# Shaping a minibinder against an ABC transporter

Our target is an ABC transporter from Pseudomonadota, possibly just one domain of it: MLLDEPLSNLDANLREEMQFEIRRIQNEVGITTLMVTHDQAEALSISDRVVVMQAGRITQIDEPYKLYEHPRTRFISGFVGKANMLQGDLDSSGIPQIRQLPGDGSLTLSLRPEKIDLVAPGCGRLSGRIVTRYFLGSQWLYRIQTGIGEVTVVRRNDGQVPLEQGAAVDMDWPNELLRVLDADEVRA

We start from this 92-residue minibinder: MSEEERLRRTVESIKRALRAAAEEYAGEEGGENEYRLVNIPIPIRPGRPLFFLFLLTPGELERIRNDPEAASRLVERHLRIIRRAVREKLRQ

Let's look at the site. The binder's first strand pairs with the target's backbone around R49 and V51, and its second strand pairs with target T33, M35 and T37. The binder's first helix covers target V51, M53 and I58, while its third helix lies over target T32, L34 and V36.

Every structure and outcome here is a computational prediction, and none comes from an assay. Each mutant is made from the best binder design so far, which we call the parent sequence.

## The two strands and the first helix

We begin with L56->G, R77->M and R84->N. Binder L56 ends the second strand and rests on target T32, while the two arginines, in the third helix, have no lasting partner on the target. This mutant is a far poorer predicted binder, and we leave it behind. G56 loses the contact with target T32, although binder E60 picks that residue up. Glycine may loosen the strand, but we cannot separate its effect from the loss of the arginines.

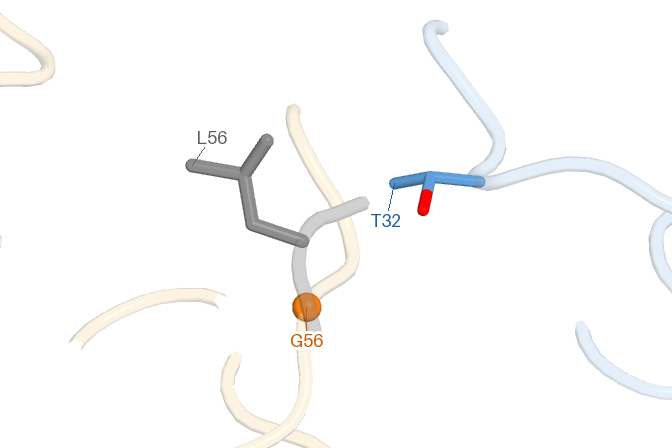
L56->G beside target T32, with the old side chain in gray, the new one in orange and the target in blue. The close-ups each come from a single predicted structure, whose polar contacts are dashed; the description keeps to bonds found in a majority of the models.

Next comes P41->I, in the first strand, where the proline lies against target V50 and F79. The mutation is expected to enhance affinity, and it enters the parent sequence. I41 keeps both contacts, adds target V52 and forms backbone hydrogen bonds with target V51 and M53. Proline has no amide hydrogen to donate, so replacing it probably lets the strand pairing run further, with a branched side chain that suits this nonpolar patch.

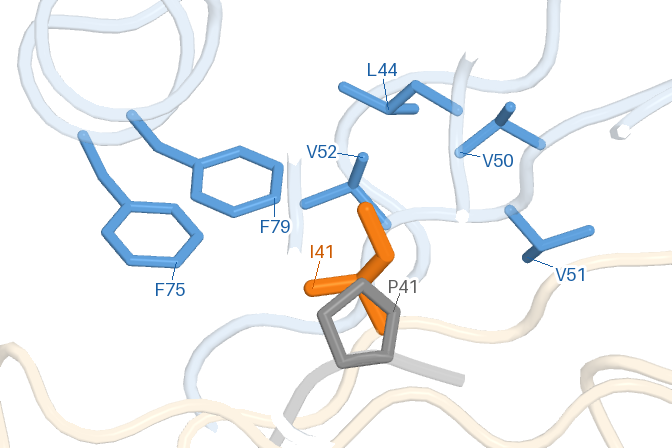
P41->I among target V50, V51, V52, F75 and F79.

Earlier in the same strand we have L37->F. The leucine touches target I46 and S47, and its backbone pairs with target D48 and R49. Predicted affinity is essentially unchanged, so the leucine stays. F37 makes the same contacts, which suggests that a larger hydrophobic group has little more to gain here.

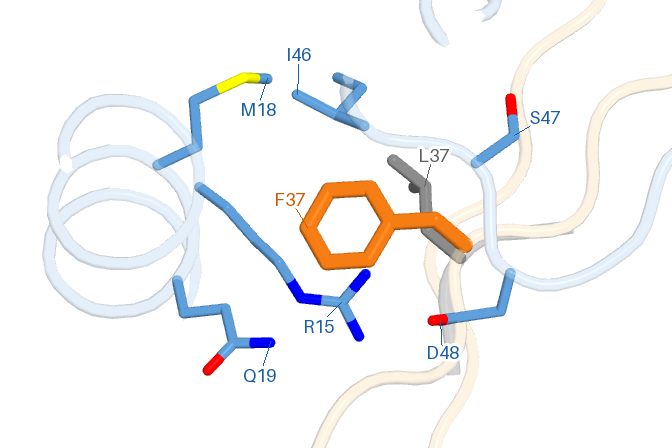
L37->F with target R15, M18, Q19, I46, S47 and D48.

Now take A17->F, I41->L and P43->R together. Binder A17 faces target V51 and M53 from the first helix, I41 sits on target V50, V52 and F79, and P43 grazes target M53 and F75. The combination is expected to reduce affinity sharply and is dropped. The binder can no longer be placed reliably, so we have no new contacts to read. Crowding by a ring at position 17 is one possibility.

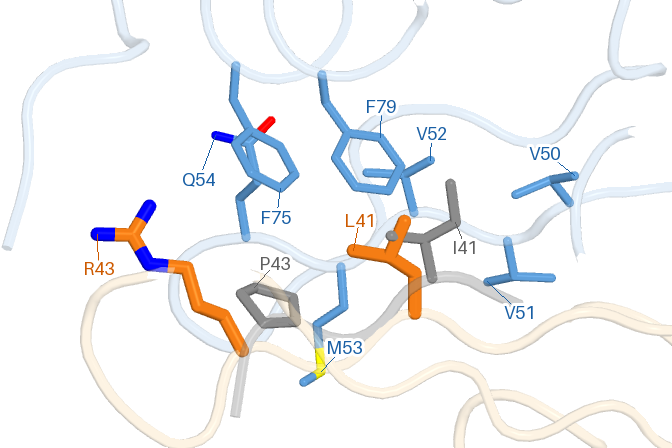
I41->L and P43->R with target V50 through Q54, F75 and F79.

A17->Y changes only that alanine over target V51 and M53. We get a much poorer predicted binder, with no dependable position on the target, and we keep A17. The helix probably sits too close to the target to admit an aromatic ring, which would also fit the mutant carrying phenylalanine here.

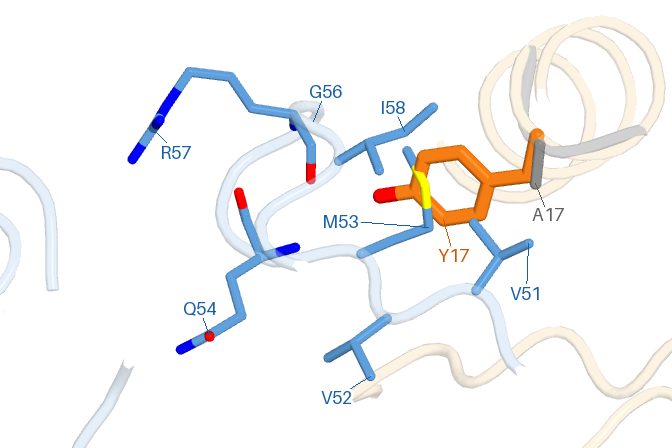
A17->Y laid onto the parent's pose, near target V51, M53, G56 and I58.

## The first strand, its loop and the third helix

Consider V38->N, I82->N and K89->A. In the first strand, V38 brushes target R49 and V51; in the third helix, I82 leans on target L34 and K89 just reaches target H38. Expected affinity falls steeply, and the parent sequence stands. No trustworthy complex emerges. Polar asparagines in place of hydrophobic residues may disturb the binder's own packing as well as the interface.

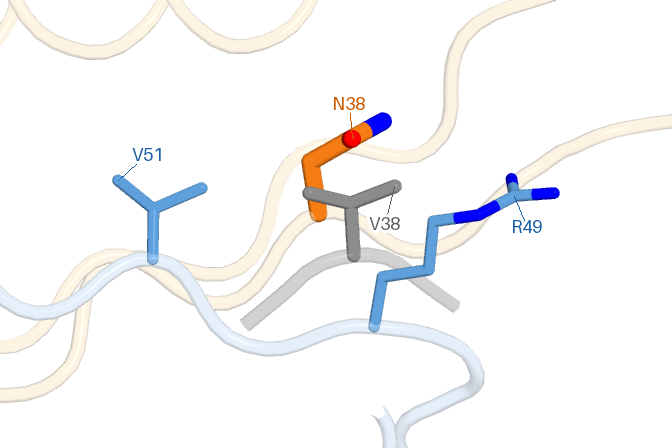
V38->N next to target R49 and V51.

In the loop before the first strand, Y35->W replaces a tyrosine that lies against target R23. The mutant is about as good a predicted binder as its parent and is not kept. W35 touches target Q26 as well as R23, so an added contact need not mean a predicted gain.

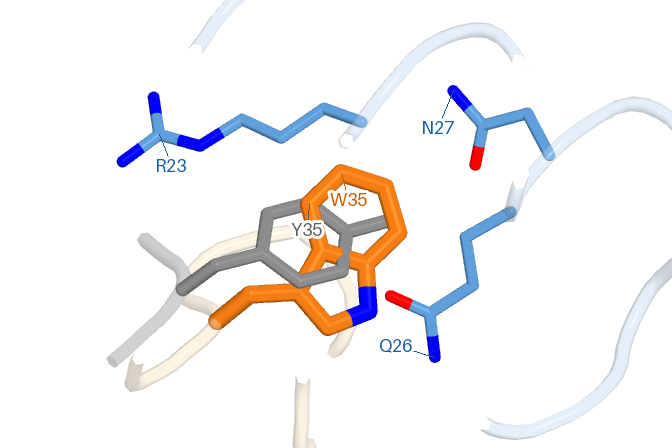
Y35->W with target R23, Q26 and N27.

The next mutant carries N33->Q, R36->N and H78->W. Binder N33 has no regular target contact, R36 skims target D48, and H78 sits against target T32 and L34. It is a far poorer predicted binder, and we discard it. Its placement is uncertain. Tryptophan may be too bulky beneath the third helix, though either of the other mutations could contribute.

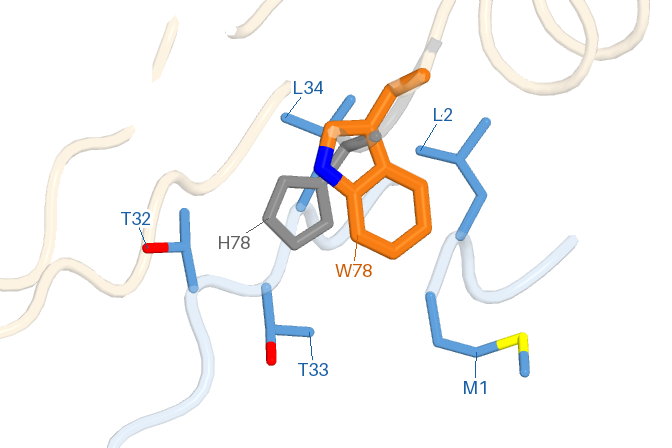
H78->W with target M1, L2, T32, T33 and L34.

What about Y35->E, N39->W and P43->F? Binder Y35 touches target R23, and P43 lightly meets target M53 and F75. Binder N39 hydrogen-bonds to target S47, rests on target V50 and pairs with the backbone on either side of it. These mutations are expected to reduce affinity greatly, and we do not carry them forward.

In the model, the strand slips by two residues: W39 takes the target contacts that belonged to binder L37, and F43 takes over the backbone pairing of binder I41. A plausible reading is that tryptophan cannot fit where the small asparagine sits.

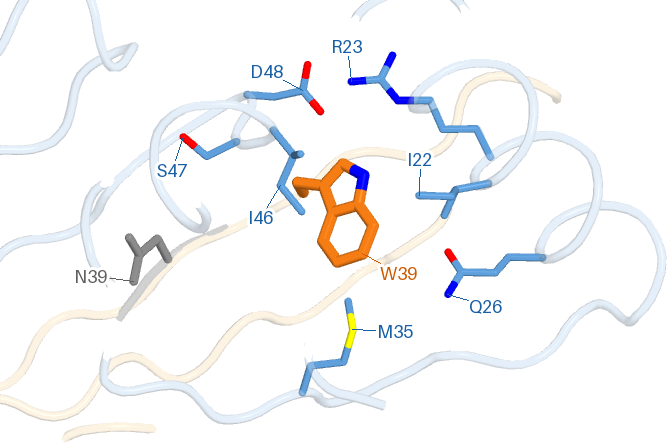
N39->W, with the old binder laid onto the new pose, near target I22, M35, I46, S47 and D48.

## The second strand and the edges of the site

L55->I alters a second-strand leucine that contacts target I22 and pairs with target T33. We see no real change in predicted affinity, and L55 remains. Isoleucine preserves both interactions while a few neighbouring contacts shift, so either hydrophobic shape seems to serve.

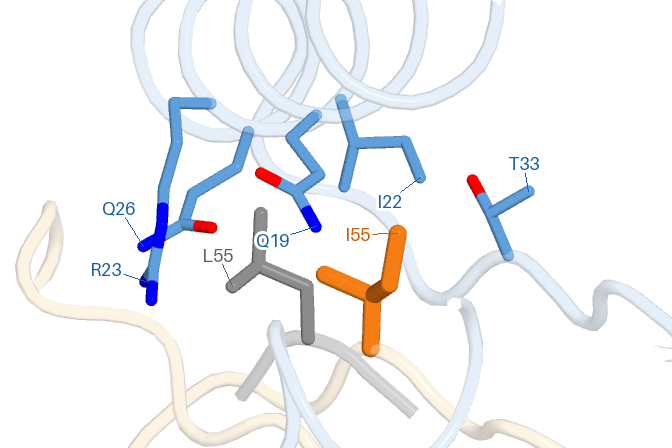
L55->I with target Q19, I22, R23, Q26 and T33.

Then we have Y35->E, L37->V and A85->M. Binder Y35 meets target R23, L37 meets target I46 and S47, and A85, in the third helix, meets target V36. The result is a comparable predicted binder, leaving the parent sequence as it is. E35 moves to target N27, V37 keeps the leucine's contacts, and M85 also reaches target D4. Position 37 has now accepted both smaller and larger hydrophobic residues, perhaps because its backbone does much of the work.

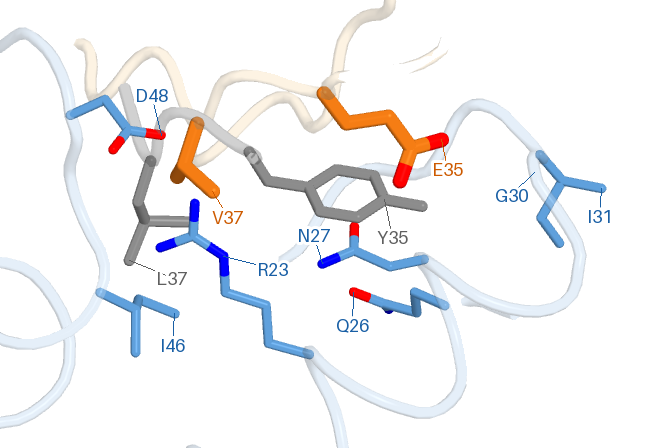
L37->V and Y35->E with target R23, Q26, N27, I46 and D48.

On the first helix, S13->L replaces a serine resting on target M53. Expected affinity holds level, and the serine stays. Leucine touches target G56 as well as M53, but this extra nonpolar surface apparently adds little.

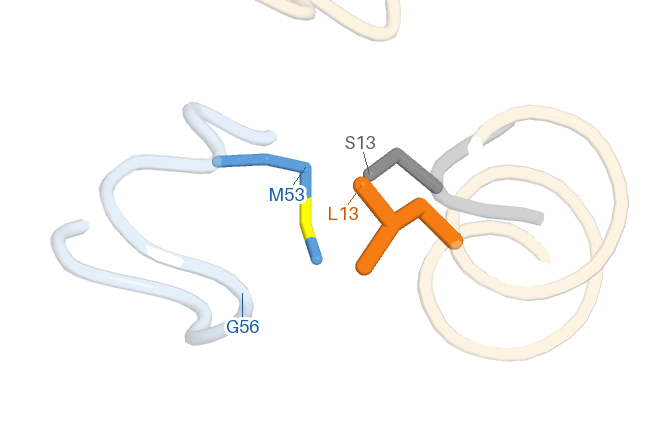
S13->L beside target M53 and G56.

Now we combine Y35->M, I40->W and P49->V. Binder Y35 contacts target R23, I40 has glancing contact with target V51 and M53, and P49, in the second strand, lies on target F75 and F79. This is a much poorer predicted binder and is set aside. Without a credible bound arrangement, contacts cannot tell us why. The bulk of W40 and the loss of a proline that may shape the chain are both candidates.

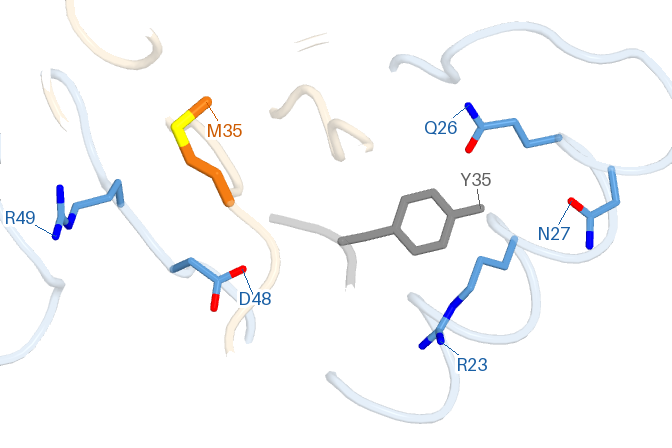
Y35->M laid onto the parent's pose, near target R23, Q26, N27, D48 and R49.

L50->D puts a charge on the second strand, where leucine only grazes target V36 and T37. It is expected to reduce affinity, so we retain the leucine. D50 brushes the same residues and target H38, which hardly explains the loss. Aspartate is a poor strand former, and that may be the cost.

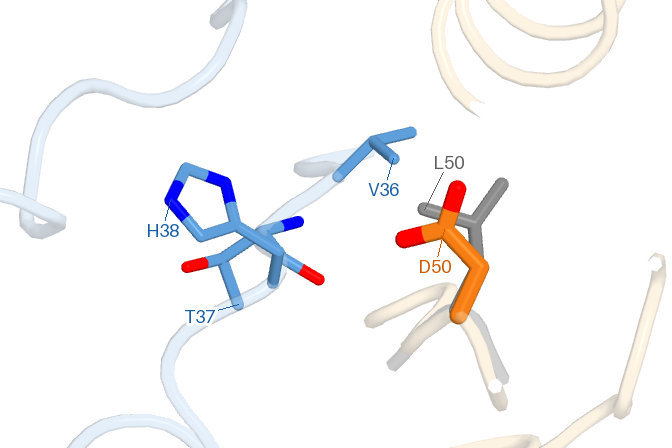
L50->D with target V36, T37 and H38.

## The strand ends and the flanking helices

Our next mutations are Y25->L, P43->F and F51->V. Binder Y25, in the first helix, lies on target R49, and P43 scarcely reaches target M53 and F75. Binder F51 pairs with target T37 and spreads across target T37 through Q40, A43 and F79. The mutant is a better predicted binder, and all three mutations join the parent sequence.

L25 keeps target R49, while V51 retains only a packing contact with target T37. F43 now lies against target V52, Q54 and F79 and makes a backbone hydrogen bond with target M53. Removing another proline may extend the paired strand enough to outweigh the contacts lost at position 51. Still, nothing isolates P43->F, and it did not rescue the earlier mutant containing W39.

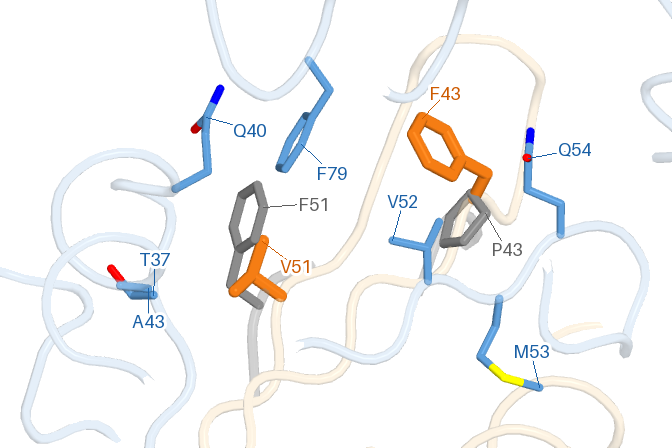
F51->V and P43->F with target T37, Q40, A43, V52, M53, Q54 and F79.

From this parent we make F43->I, L55->Q and I82->G. Binder F43 has the contacts just described, L55 nestles against target I22, I25 and Q26, and I82 covers target L34. The set is expected to reduce affinity substantially and is not kept. I43 holds a similar position, trading target F79 for F75. Q55 hydrogen-bonds to target Q26 and T33 but leaves both target isoleucines, and G82 gives up target L34. Lost hydrophobic packing is a likely cause, and new salt bridges from binder K89 to target D4 and E5 do not make up for it.

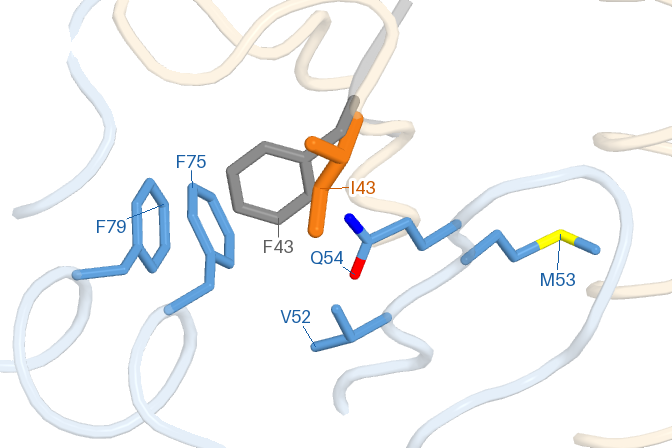
F43->I with target V52, M53, Q54, F75 and F79.

Take I42->F, H78->I and R84->K. Binder I42 touches target M53, H78 touches target L34, and R84 now forms salt bridges with target D4 and E5. We get a far poorer predicted binder, and the parent sequence stays. The model settles on no reliable complex, so the cause remains open. Both mutants that replace H78 fare badly, but each carries other mutations.

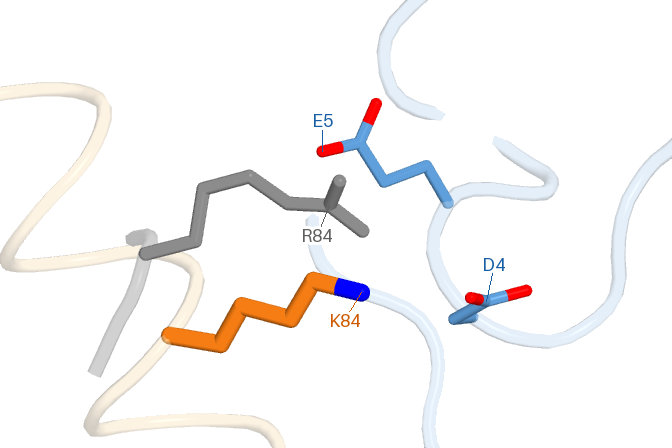
R84->K laid onto the parent's pose, beside target D4 and E5.

In the second helix, E60->D shortens a glutamate that rests against target T32. Predicted affinity is about the same, and we keep E60. D60 hydrogen-bonds to that threonine instead, so one modest interaction seems to replace another.

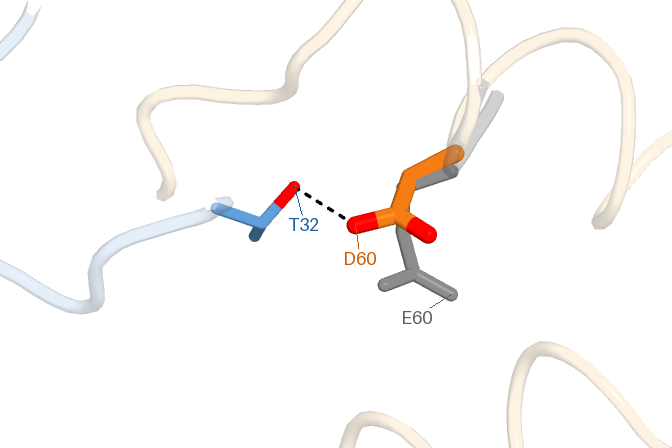
E60->D beside target T32.

## The interface as a whole

The best design carries Y25->L, P41->I, P43->F and F51->V, and it is a far better predicted binder than the starting design.

Here is its sequence: MSEEERLRRTVESIKRALRAAAEELAGEEGGENEYRLVNIIIFIRPGRPLVFLFLLTPGELERIRNDPEAASRLVERHLRIIRRAVREKLRQ

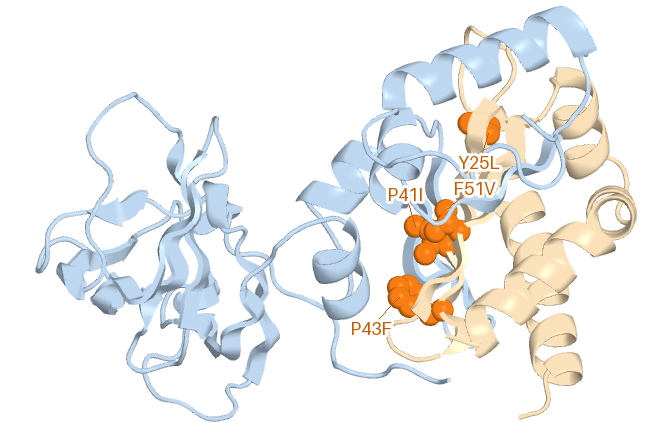
The final complex, with the target in pale blue, the binder in pale orange and the side chains that differ from the start as orange spheres.

So what does this target want? The predictions favor a binder whose first strand pairs along target D48 to M53 and whose second pairs with target T33 and M35. The clearest preference is for isoleucine over proline at binder position 41, facing target V50, V52 and F79. Phenylalanine at 43 extends that packing, though its support comes only from a combined mutant.

The predictions also favor keeping binder position 17 small and, less certainly, keeping a compact polar residue at 39, histidine at 78 and hydrophobic residues at 55, 56 and 82. Binder position 37 accepts several hydrophobic shapes, and positions 13, 35 and 60 allow some variation without a predicted gain.

They argue against an aromatic ring at binder position 17 and aspartate at 50. From the combined mutants, they also caution against bulky rings at 39, 40 and 42, and against glycine or polar side chains where the binder relies on hydrophobic packing.